This site on a DUF5615 domain-containing protein from Bacteroidota poses a mixed chemical problem. A binder has to cover aromatic and aliphatic side chains on a helix, satisfy the backbone of an exposed strand, and accommodate acidic and basic groups lying close together.

Target sequence: MNLLLDANISWRLIRLLTPHFEQIHHVEKCGLPIPASDIEIWNWAKANDAIIVTNDDDFYHFLAQKGFPPKIVLLRIGNQSTSHIQELIIRNRQQILALSESEQHGILEIV

Starting nanobody (VHH): DVQLVESGGGLVQPGGSLRLSCAASGFTSSIRVMGWFRQAPGKEREFIGSILWSDNKPFYAVSEKGRFTISRDNSKNTLYLQMNSLRPEDTAVYYCAAIALYRNGMFKRYWGQGTLVTVSS

All structures and outcomes here are computed predictions, and none has been tested experimentally. Numbering is sequential along each chain and follows no antibody scheme. Residues belong to the binder unless marked as the target's.

Initially, CDR3 residues G105 and F107 pair with the backbone of target strand G106 to E109, while all three CDRs and two framework phenylalanines cover the helix around target Y60 to Q65. Each design edits the incumbent, meaning the best design so far.

## Design 1

R32E is a probable large impairment to binding. In CDR1, R32 lies against target Y60 and forms a salt bridge with target E109, despite the nearby positive charge of target R76. Glutamate reverses this arrangement, pairing with target R76 while facing the acid. The two salt bridges are apparently not interchangeable, and R32 stays.

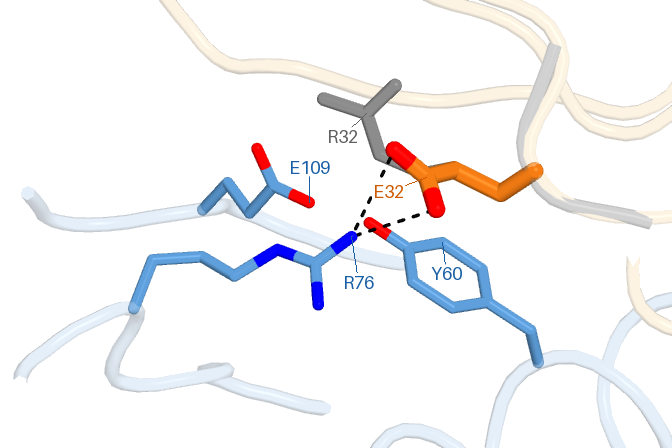
R32E beside target Y60, R76 and E109, with the old side chain gray, the new one orange and target residues blue. In every panel, a dashed line is a polar contact in that particular model; the text follows the consensus of the predictions, so the two can differ.

## Design 2

The edit is R32L, and the predicted hold on the target is much looser. Leucine still touches target Y60 but forms no salt bridge, and I99 and F107 lose contact with that ring. Both replacements remove the repulsion from target R76 yet fare badly, suggesting that pairing with target E109 matters more. The edit is dropped.

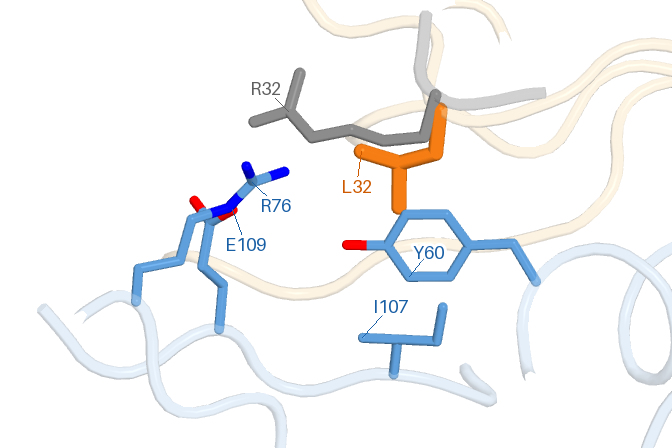
R32L with target Y60, R76, I107 and E109.

## Design 3

Given I51Q/F107K, the variant is expected to fall short of the incumbent in binding. Position 51 in CDR2 only grazes target H61 either way. K107 gains a salt bridge with target E109 but loses the backbone hydrogen bond to target G106. Poorer strand pairing may be responsible, though the edits are not separated. Neither is kept.

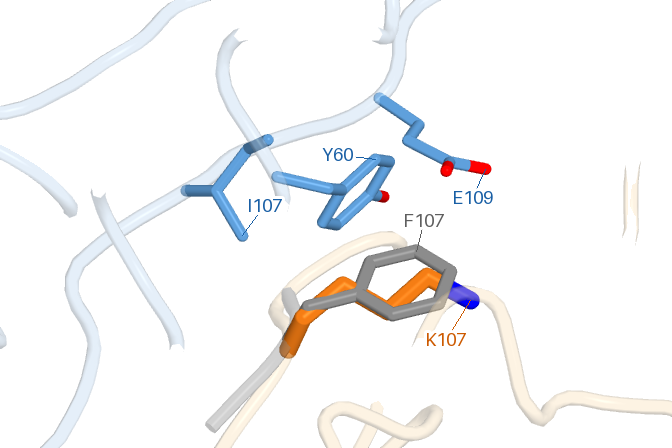
F107K with target Y60, I107 and E109.

## Design 4

Once S50R/F107R is made, the binder is predicted to grip far more loosely than the incumbent. S50 in CDR2 originally hydrogen-bonds to target H61, and F107 rests on target Y60 and E109. Two long cations may fit poorly here, but the variant cannot be placed reliably enough to read its contacts. The starting design stands.

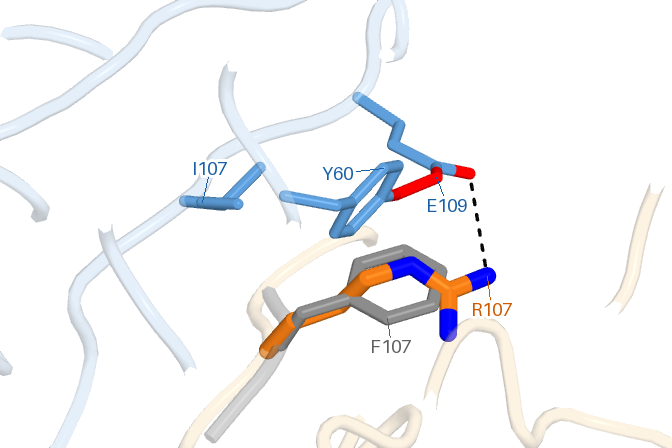
F107R with target Y60, I107 and E109.

## Design 5

Y102F likely makes the binder neither tighter nor looser. Either ring at this CDR3 position leans on target H105, so the hydroxyl appears to contribute little. Y102 stays.

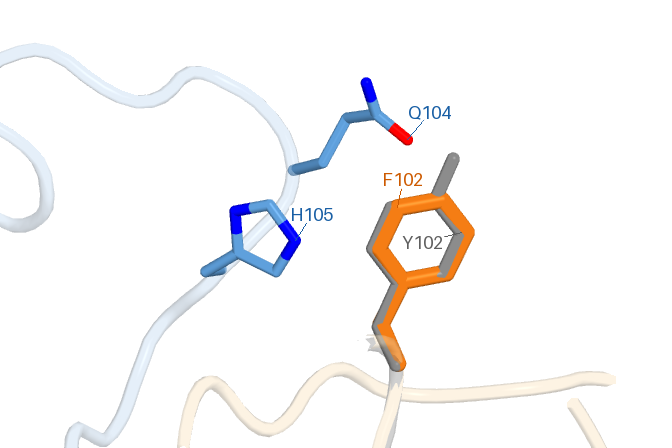
Y102F with target Q104 and H105.

## Design 6

With M106Y, the result is a tighter predicted binder than the incumbent. M106 in CDR3 sits among target A98, L99, H105 and L108. Tyrosine keeps the last three contacts and reaches target Q95, packing against it and hydrogen-bonding to its backbone. A ring with a polar tip plausibly suits this largely nonpolar patch and its rim. M106Y is carried forward.

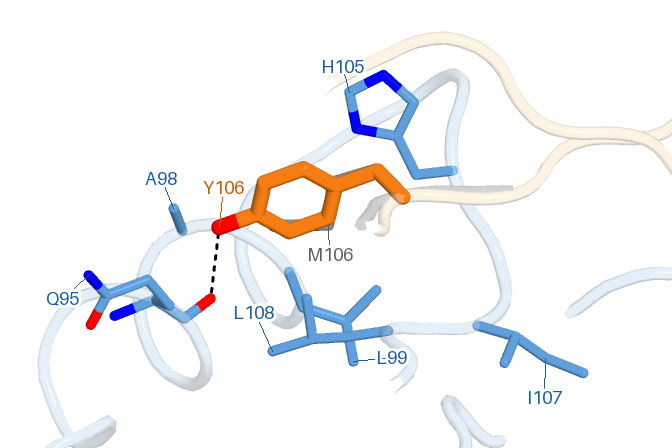
M106Y with target Q95, A98, L99, H105 and L108.

## Design 7

I99V/F107A is a probable improvement in binding. The smaller V99 in CDR3 still touches target Y60, L63 and A64. A107 retains both backbone bonds to the strand but gives up target E109, which L101 now contacts. Less bulk may let the loop settle better, though neither edit can take the credit alone. Both join the incumbent.

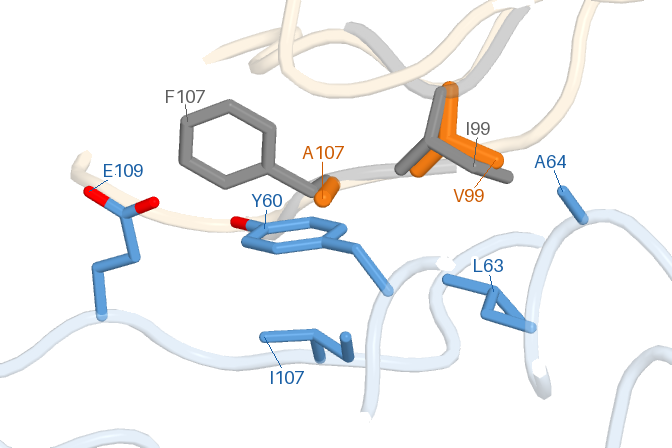
I99V/F107A with target Y60, L63, A64, I107 and E109.

## Design 8

The edits are F59Y/A107W, and the modelled hold is much looser. Position 59 in CDR2 meets target H61 with either ring. W107 spreads across target Y60, I107 and E109, while L101 loses its contact. The indole may crowd the strand, but the added hydroxyl at 59 could also contribute. Both edits are dropped.

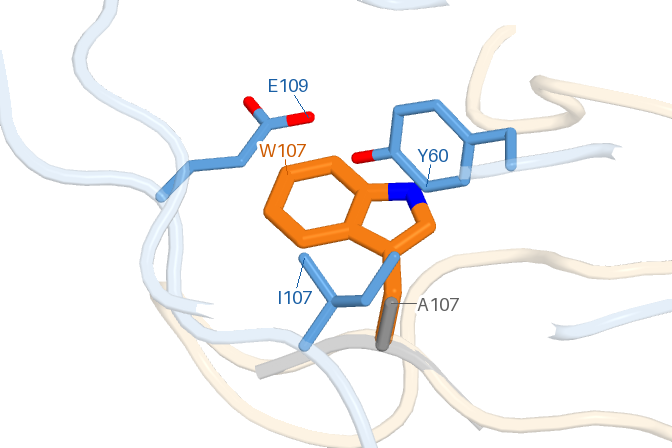
A107W with target Y60, I107 and E109.

## Design 9

Given I51L/R109K, the variant is expected to roughly equal the incumbent in binding. Position 51 remains marginal to the interface. In CDR3, lysine reproduces arginine's packing against target A64 and its hydrogen bond to that residue's backbone, so either long donor seems adequate. The incumbent is unchanged.

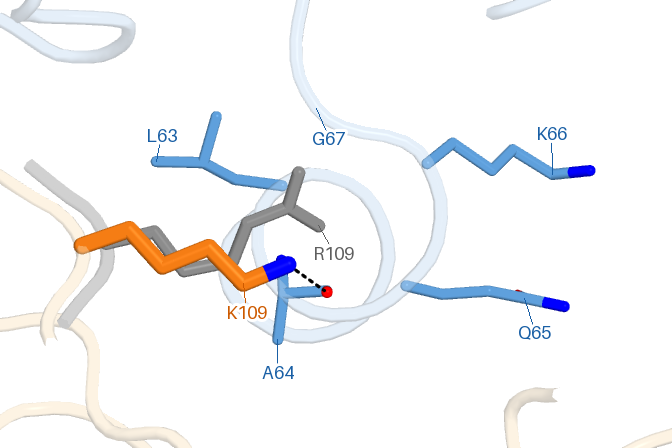
R109K with target L63 through G67.

## Design 10

Once K57T/K108Q is made, the predicted grip is about as tight as the incumbent's. K57 in CDR2 hardly reaches target H61, whereas T57 makes a backbone hydrogen bond to it. In CDR3, Q108 gives up target Q104 and adds a hydrogen bond to target H105. The new bonds may merely replace bonds to water. Neither edit is kept.

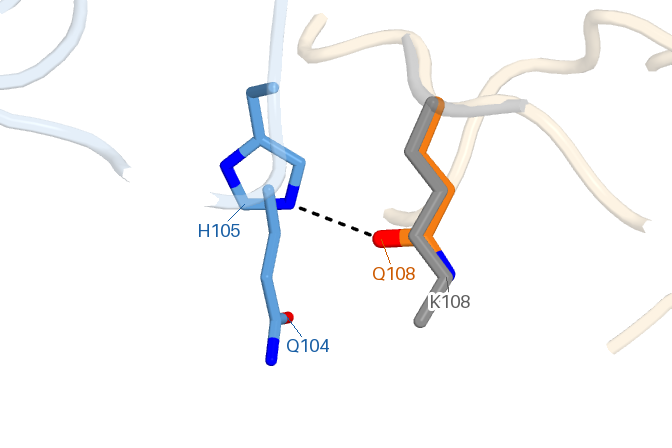
K108Q with target Q104 and H105.

## Design 11

A107L likely leaves binding about level with the incumbent's. Leucine preserves the strand pairing and adds contacts with target I107 and E109, but V99 loses target Y60 and L101 loses target E109. These gains and losses may cancel, and A107 stays.

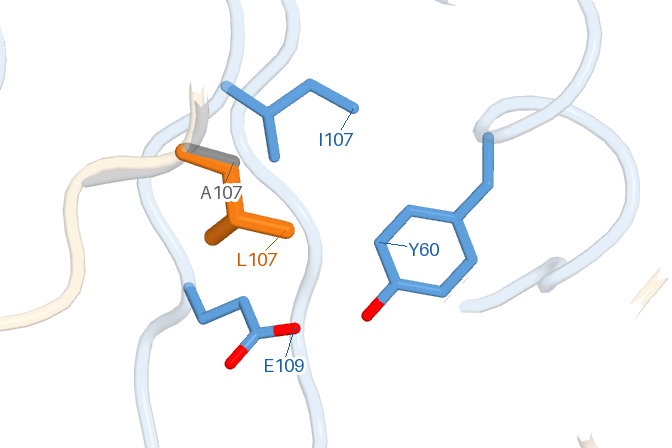
A107L with target Y60, I107 and E109.

## Design 12

With Y106L, the binder is computed to be about as tight as the incumbent. Leucine covers target L99, H105 and L108 but loses target Q95. N104 picks up a backbone hydrogen bond to that glutamine, perhaps compensating. Y106 stays.

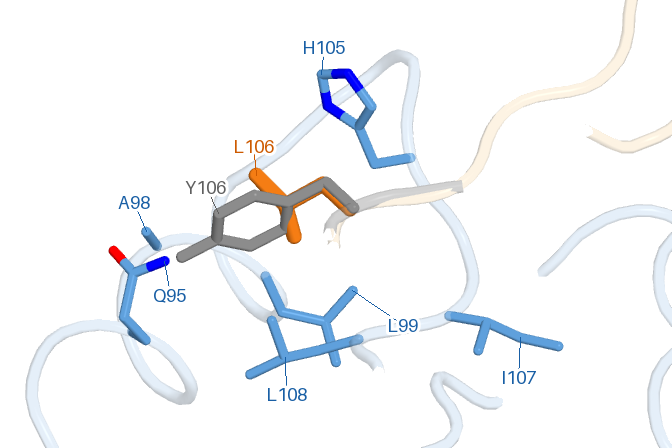
Y106L with target Q95, L99, H105 and L108.

## Design 13

S29F/S54R is a probable improvement in binding. In CDR2, serine's hydrogen bond to target D57 gives way to arginine's salt bridge and packing, although target R76 is close. The unfavorable approach of D55 to target D58 also disappears. A cation plausibly suits this acidic patch. Position 29 in CDR1 has no lasting target contact either way, but an indirect contribution remains possible. Both edits are carried forward.

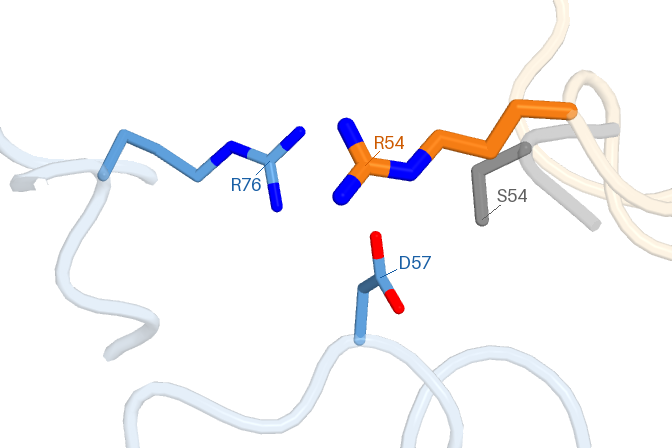
S54R with target D57 and R76.

## Design 14

The edits are F29S/Y106L, and the predicted hold is looser. L106 again loses target Q95 while N104 bonds to it. Because Y106L alone is neutral in the earlier background, the decline hints that F29 matters, although its contacts do not explain why. Neither edit is kept.

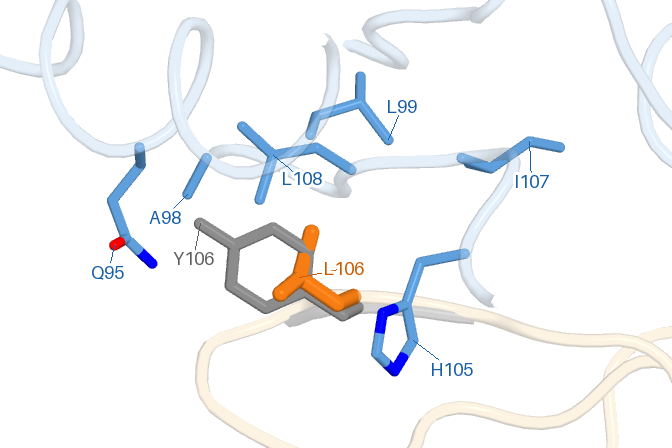
Y106L with target Q95, L99, H105 and L108.

## Design 15

Given A107V, the variant is expected to bind less well than the incumbent. Valine keeps the strand bonds and adds contact with target E109, while V99 loses target Y60 and L101 loses target E109. Leucine incurs those same losses without penalty in design 11, so neither they nor size alone explains this. Branching near the backbone, or the changed background, may matter. A107 stays.

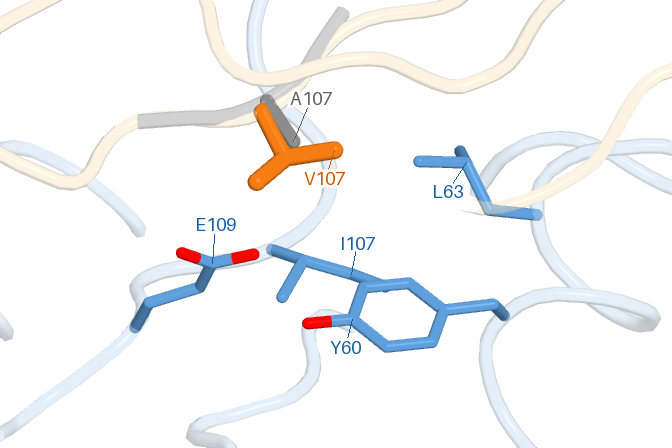
A107V with target Y60, L63, I107 and E109.

## Design 16

Once W53L/A107F is made, the binder is predicted to grip more loosely than the incumbent. W53 in CDR2 lies against target D57 and Y60, whereas leucine makes no consistent contact. F107 adds target Y60 and E109, while L101 again loses its contact. Either the missing indole or the restored phenyl ring could be responsible, and both edits are dropped.

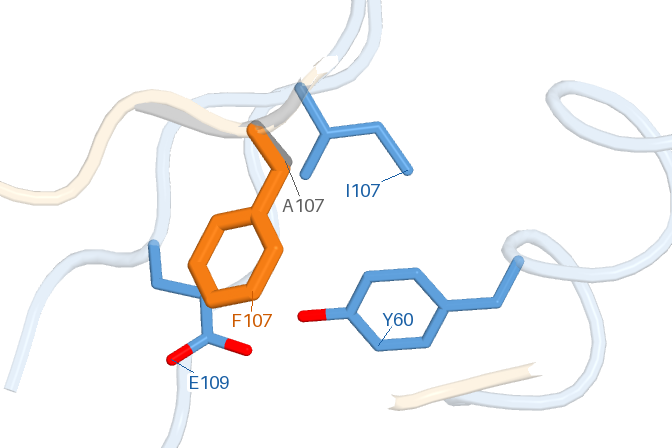
A107F with target Y60, I107 and E109.

## The resulting binder

The best overall is design 13, which carries S29F/S54R/I99V/M106Y/F107A. Its interface is modelled with confidence, and it is predicted to bind far better than the start.

Final sequence: DVQLVESGGGLVQPGGSLRLSCAASGFTFSIRVMGWFRQAPGKEREFIGSILWRDNKPFYAVSEKGRFTISRDNSKNTLYLQMNSLRPEDTAVYYCAAVALYRNGYAKRYWGQGTLVTVSS

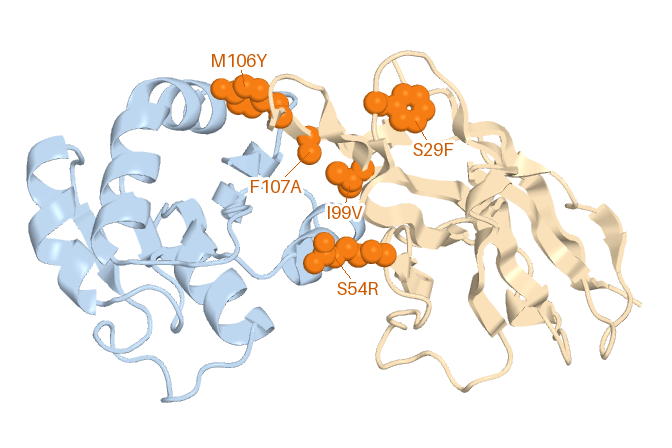
The final complex, with the target pale blue, the binder pale orange and side chains that differ from the start as orange spheres.

## What this target wants

The predictions favor a CDR3 that pairs with the target strand through the backbones of G105 and residue 107. Alanine suits 107, with leucine tolerated, while tyrosine or leucine at 106 covers target L99, H105 and L108. Against the target helix, the favored design places nonpolar V33, L52, W53, F59 and V99, a small hydrogen-bonding serine at 50, and arginine at 109, where lysine also appears acceptable. Arginines at 32 and 54 pair with target E109 and D57, and F29 may help indirectly.

The predictions argue most directly against an acidic or aliphatic residue at 32 and valine at 107. Cations or large aromatics at 107, arginine at 50 and loss of W53 also look unfavorable, though that evidence comes only from paired edits.